# Substitutions in a nanobody modelled against an Exiguobacterium GCN5-related N-acetyltransferase

Target sequence: MEIRIIQAPEVISLRHEVLRPNQPIEMCTYPDDQREGTFHLGGIKDGHIVAVGTFIQRSHETYPELTYQLRGMATSPAVRGEGYGKALLEEARNRLKAQGADGWWCNARLVAVPFYERLGLTVASESFEIEGIGPHHIMVDRF

Starting nanobody (VHH): DVQLQASGGGSVQAGGSLRLSCVASQNIDTIFTMGWYRQVPGSQRERVALIYKDKASYAGSVEGRFTISRDNAKNSIYLQMNNLKPEDSAVYYCRANKFRFYWGQGTQVTVSS

The site on the acetyltransferase consisted mostly of loops, spanning Arg35 to Gly37, Ser59 to Thr67 and Gly100 to Asp102, with Gln57 and Tyr68 on strands and Gln99 in a helix. Residues were numbered sequentially along each chain, without an antibody numbering scheme.

All structures and changes in binding came from computation, and none was measured. Each variant was compared with its parent, the best design at that point. Substitutions always refer to the nanobody.

## Tyr52His, Ser57Asp and Phe101Tyr

In CDR2, Tyr52 lay against target Ser59, His60, Glu61 and Pro64, while Ser57 touched target Pro64 and hydrogen-bonded to Glu65. CDR3 Phe101 covered target Gln99, Gly100 and Ala101. Predicted affinity fell sharply, and no reliable complex emerged. Asp57 may have been repelled by target Glu65, although the three effects could not be separated.

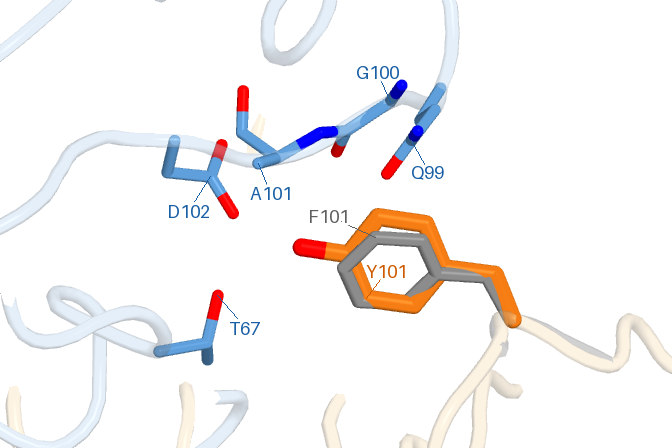
Phe101Tyr overlaid on the parent's pose near target Gln99 to Asp102, with the old side chain gray, the new one orange and target residues blue. Throughout, dashed lines are the polar contacts of just the one model drawn; the discussion ignores those that don't recur across predictions.

## Lys98Tyr

Lys98, in CDR3, only grazed target Gln57. Predicted binding was stronger with tyrosine, and this variant became the parent. Tyr98 made equally little contact, but target Ser59 gained packing from nanobody Phe32 and hydrogen bonds from Asn97 and the Thr33 backbone. The benefit was probably indirect, perhaps through the shape of the loop.

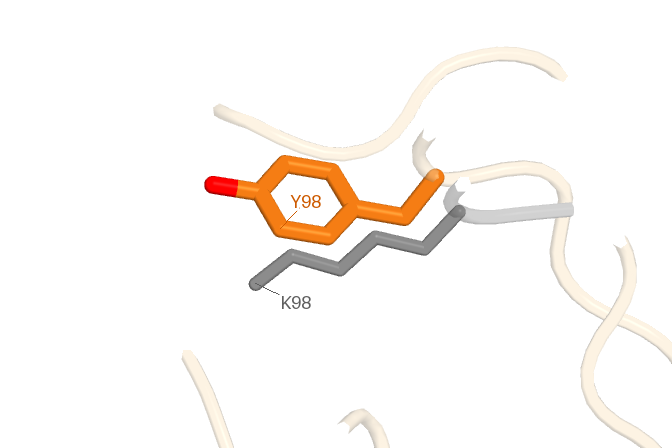
Lys98Tyr, with no target residue near enough to be drawn.

## Ser57Asn

The parent's Ser57 rested on target Pro64 and hydrogen-bonded to Glu65. Asparagine was expected to reduce affinity greatly. The variant could not be placed with confidence, and the contacts offered no explanation, since an amide can also donate a hydrogen bond.

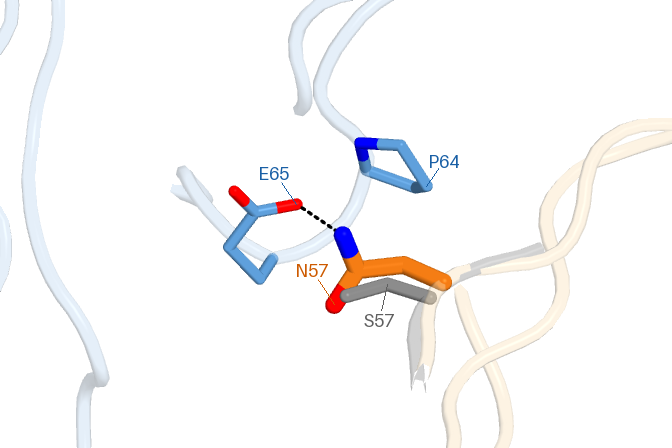
Ser57Asn beside target Pro64 and Glu65.

## Ser57Asn, Asn97Leu and Phe99Gly

Ser57 again started against target Pro64 and Glu65. In CDR3, Asn97 hydrogen-bonded to target Ser59 and touched Thr67, while Phe99 lay on target Arg35 and Glu36 and made a backbone hydrogen bond to Gln57. Predicted affinity rose, and all three substitutions were carried forward.

Asn57 kept the serine's contacts and added packing on target Glu65. Leu97 nestled against target Gln57 and Thr67, Gly99 retained the backbone bond, and Phe32 also reached target Gln57. Nanobody Tyr37 lost its packing and Arg47 its salt bridge with target Asp102, and the Arg100 backbone lost its bond to target Gln57. The altered CDR3 may have seated the nanobody in a way that suited Asn57, which had fared poorly alone.

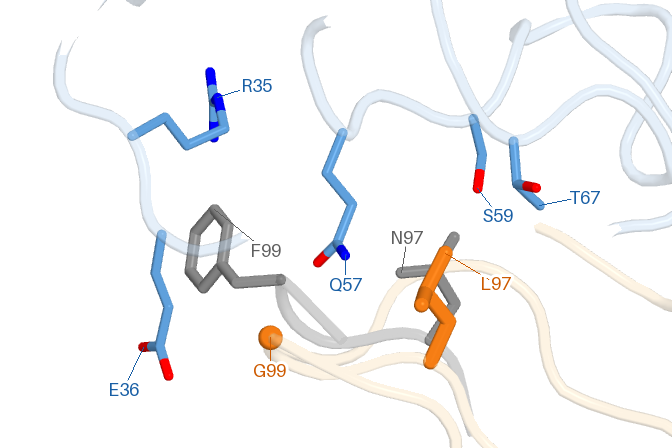
Asn97Leu and Phe99Gly among target Arg35, Glu36, Gln57, Ser59 and Thr67.

## Lys55Arg, Tyr98Lys and Phe101Ala

CDR2 Lys55 leaned on target Thr62 and Pro64, Tyr98 brushed target Gln57, and Phe101 covered target Gln99 to Ala101. Predicted binding was much weaker, with no dependable pose. Removing both aromatic rings plausibly cost packing and the earlier benefit of Tyr98, but no single cause was isolated.

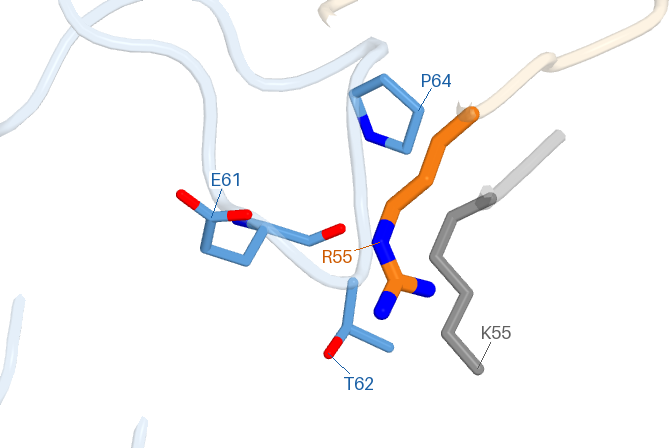
Lys55Arg near target Glu61, Thr62 and Pro64.

## Asp29Asn

Asp29, in CDR1, had no persistent contact with the target. Its replacement by the neutral amide lowered predicted affinity steeply and left the binding mode uncertain. The interface contacts did not account for this.

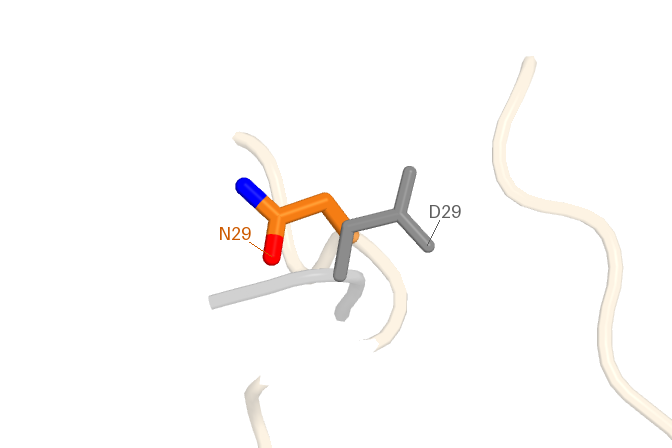
Asp29Asn, with no target residue within drawing range.

## Tyr52Ile

The ring of Tyr52 spanned target Ser59, Glu61 and Pro64. With isoleucine, predicted binding became far weaker and no trustworthy complex formed. A branched aliphatic side chain probably could not reproduce the broad, flat contact that a ring offers to proline.

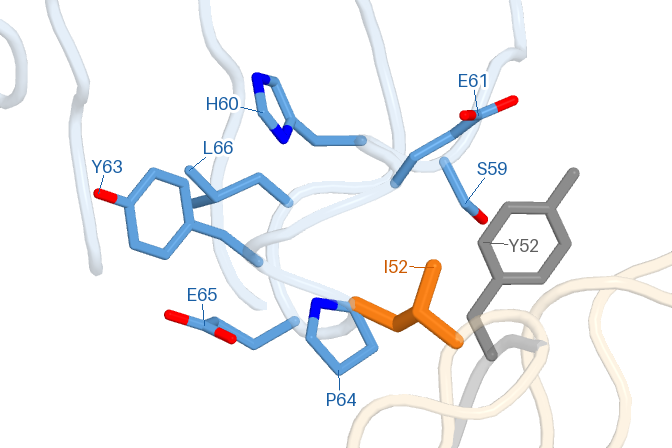
Tyr52Ile overlaid on the parent's pose, beside target Ser59, His60, Glu61 and Pro64.

## Leu97Phe, Tyr98Trp and Phe101Thr

Leu97 contacted target Gln57 and Thr67, Tyr98 skimmed target Gln57, and Phe101 lay over target Gln99 to Ala101. Together the substitutions were expected to reduce affinity severely, and the pose was unresolved. Crowding at nanobody positions 97 and 98 or lost coverage at 101 could have contributed.

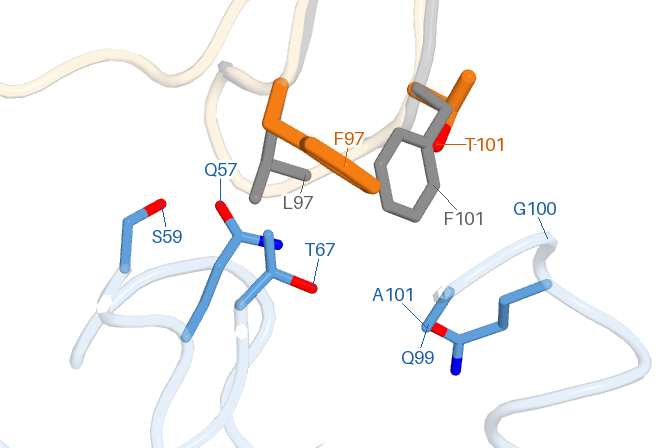
Leu97Phe and Phe101Thr overlaid on the parent's pose, near target Gln57, Thr67 and Gln99 to Ala101.

## Asn57Leu, Leu97Thr and Gly99His

Asn57 touched target Pro64 and hydrogen-bonded to Glu65, Leu97 met target Gln57 and Thr67, and the Gly99 backbone bonded to target Gln57. A large fall in predicted affinity followed, without a credible pose. Leucine lacks a side-chain donor for target Glu65 and threonine offers less nonpolar surface, though either explanation remained tentative.

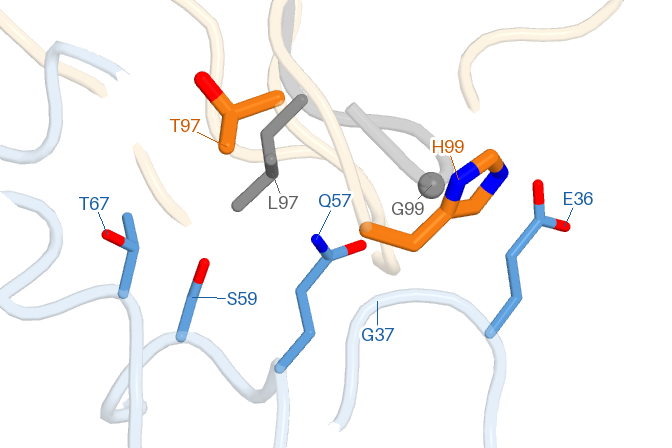
Gly99His and Leu97Thr overlaid on the parent's pose, near target Glu36, Gly37, Gln57 and Thr67.

## Lys55Asn

Lys55 lay along target Thr62 and Pro64. Predicted binding was weaker with asparagine, and the parent was retained. Asn55 still touched target Thr62 and gained a hydrogen bond to the Glu61 backbone, but no longer reached Pro64. Nanobody Phe32 also lost its contacts with target Gln57, Arg58 and Ser59. The new bond apparently did not repay the lost packing and the removal of a positive charge near an acidic loop.

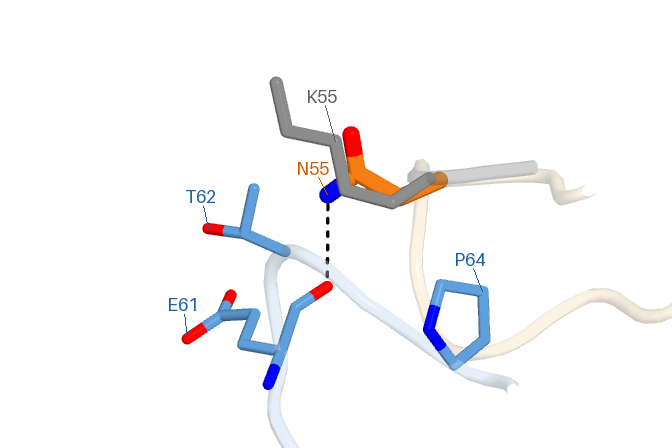
Lys55Asn beside target Glu61, Thr62 and Pro64.

## Asn57Ser

Asn57 packed against target Pro64 and Glu65 and hydrogen-bonded to the latter. On reversion to serine, predicted affinity fell markedly. Ser57 kept the bond and the proline contact but lost the packing on target Glu65. Nanobody Arg47, Leu50 and Lys55 gained contacts with target Glu65, Pro64 and Glu61, respectively, whereas Phe32 left target Arg58 and Ser59, and the Thr33 backbone lost its bond to Ser59. Asparagine thus appeared to support the CDR1 contacts in this background, although serine had been preferred before CDR3 positions 97 and 99 changed.

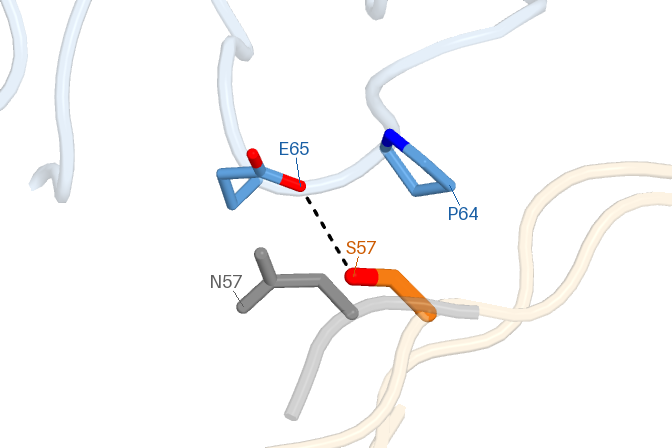
Asn57Ser next to target Pro64 and Glu65.

## Leu50Tyr

Leu50, in CDR2, rested against target Glu65. Tyrosine was expected to reduce affinity substantially, and no convincing complex was obtained. The longer, rigid side chain may not have fitted beneath the target loop.

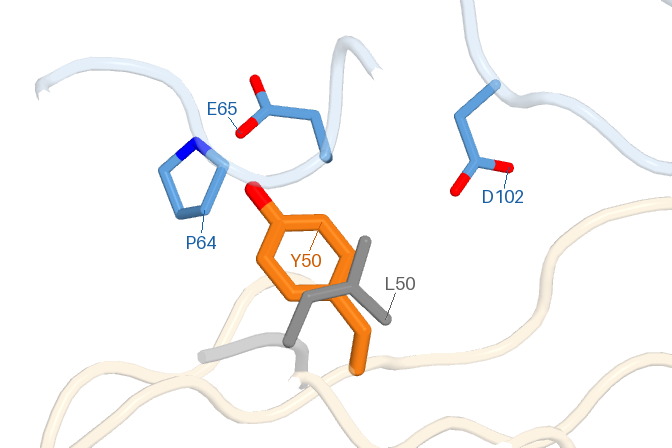
Leu50Tyr near target Pro64, Glu65 and Asp102.

## Tyr52Phe, Arg95Tyr and Phe101His

Tyr52 contacted target Ser59, Glu61 and Pro64, and Phe101 covered target Gln99 to Ala101. CDR3 Arg95 formed a salt bridge with target Asp102 and a hydrogen bond to the Gly100 backbone. Predicted binding was far weaker, and the pose was uncertain. Loss of the salt bridge was a plausible cause, so the tolerance for Phe52 or His101 remained unknown.

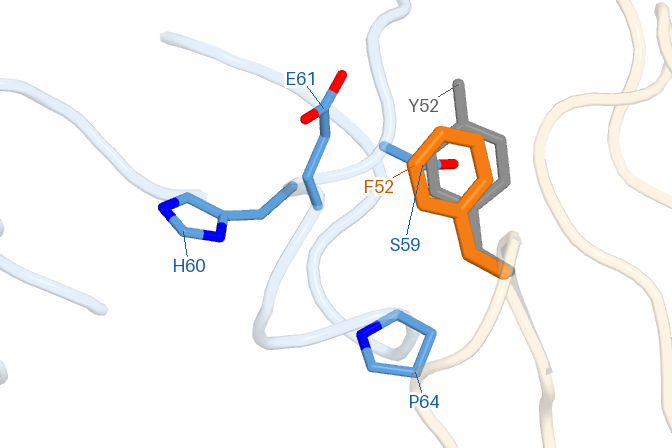
Tyr52Phe overlaid on the parent's pose, against target Ser59, His60, Glu61 and Pro64.

## Tyr98Val

Tyr98 made only marginal contact with target Gln57. Valine brought a steep drop in predicted affinity, with no reliable pose. Direct contacts did not explain it, but the preference for tyrosine over both lysine and valine suggested a role in shaping CDR3.

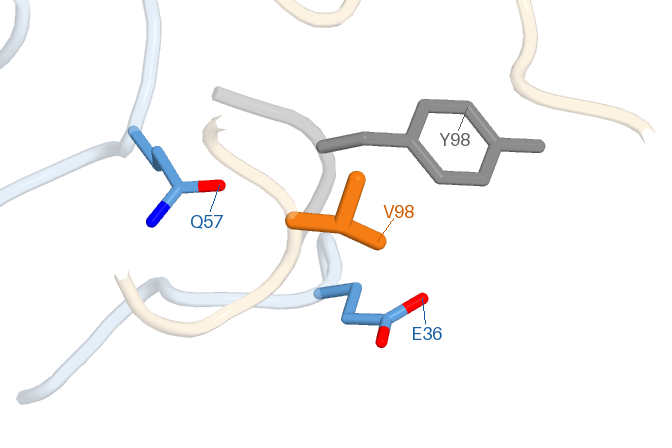
Tyr98Val near target Glu36 and Gln57.

## Tyr52Ser

Tyr52 bridged target Ser59, Glu61 and Pro64. Predicted affinity fell greatly with serine, and the nanobody could not be positioned confidently. Taken with the isoleucine variant, this suggested that neither a small hydroxyl group nor aliphatic bulk could replace the ring.

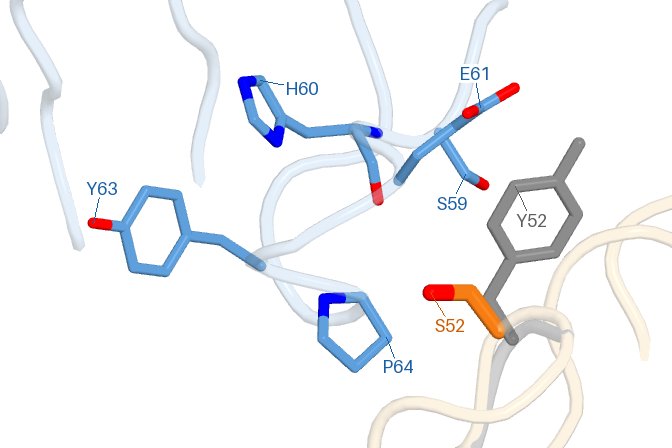
Tyr52Ser overlaid on the parent's pose, near target Ser59, His60, Glu61 and Pro64.

## Leu97Ile

Leu97 sat against target Gln57 and Thr67. Its isomer gave much weaker predicted binding and no well-defined complex. Because size and hydrophobicity were preserved, branching closer to the backbone probably disturbed the fit or the loop conformation.

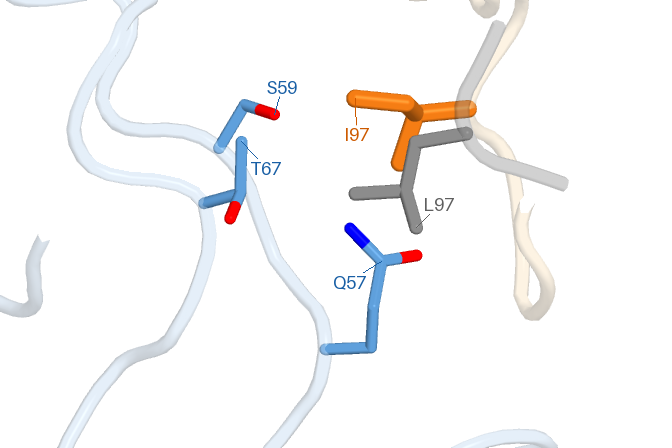
Leu97Ile among target Gln57, Ser59 and Thr67.

## Arg95Tyr

Arg95 paired with target Asp102 and hydrogen-bonded to the Gly100 backbone. Introduced alone, tyrosine was expected to reduce affinity drastically, again without a dependable pose. A neutral phenol cannot form the salt bridge, and this loss may have sufficed to undermine the earlier variant containing Tyr95.

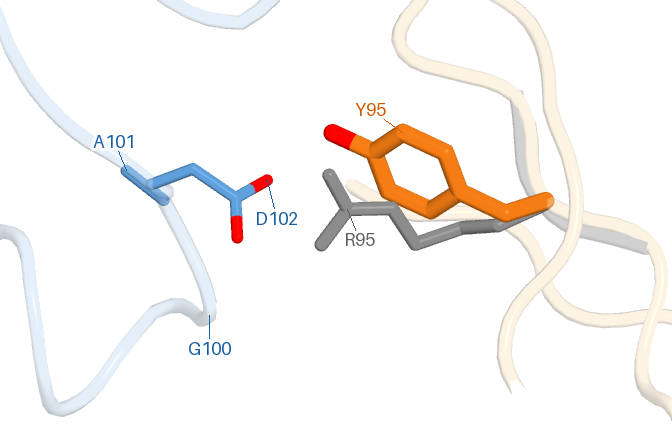
Arg95Tyr overlaid on the parent's pose, beside target Gly100, Ala101 and Asp102.

## Phe32Arg

CDR1 Phe32 lay across target Gln57, Arg58 and Ser59. Arginine was expected to enhance affinity and was kept. Arg32 still packed against target Gln57 and added hydrogen bonds to that residue and the Glu36 backbone. These bonds apparently outweighed both the lost ring contacts and the nearby like charge of target Arg35.

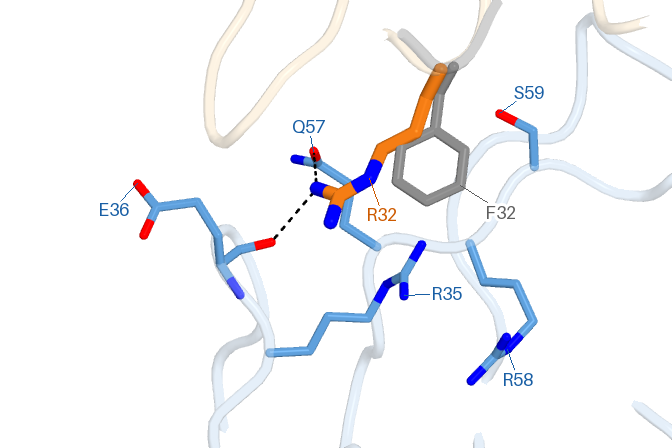
Phe32Arg among target Arg35, Glu36, Gln57, Arg58 and Ser59.

## The resulting design

The best design carried Phe32Arg, Ser57Asn, Asn97Leu, Lys98Tyr and Phe99Gly. Its predicted binding was far stronger than that of the starting nanobody, and its interface was modelled with confidence.

Final sequence: DVQLQASGGGSVQAGGSLRLSCVASQNIDTIRTMGWYRQVPGSQRERVALIYKDKANYAGSVEGRFTISRDNAKNSIYLQMNNLKPEDSAVYYCRALYGRFYWGQGTQVTVSS

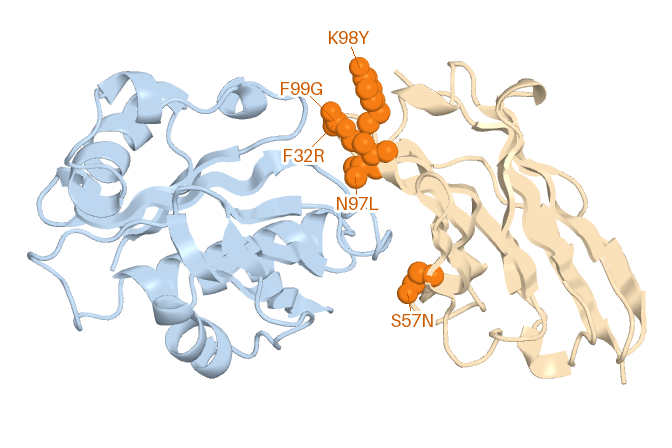
The whole final complex, with the target pale blue, the nanobody pale orange and side chains that differ from the start as orange spheres.

## What the predictions favored at this site

Along the target loop from Ser59 to Thr67, the predictions favored a tyrosine ring at nanobody position 52, leucine at 50 and a long lysine at 55. Asparagine at 57 suited target Glu65, but only alongside the altered CDR3. Nanobody Thr33, hydrogen-bonded to target Ser59 and the Pro64 backbone, and Lys53, paired with target Glu61, also carried the interface but were never varied.

Around target Gln57, the preferred arrangement combined a long hydrogen-bond donor, Arg32, with the packing of Leu97 and a backbone bond from Gly99, although glycine was never introduced alone. Target Asp102 was best served by the positive charge of Arg95, accompanied by a hydrogen bond from framework Tyr37. Nanobody Phe101 covered target Gln99 to Ala101, and its replacements were tested only in combinations, all unfavorable.

The predictions argued against removing the ring at nanobody position 52 or the charge at 95, shortening 55, enlarging 50 and introducing β-branching at 97. They also favored keeping Asp29 and Tyr98, despite how little either touched the target.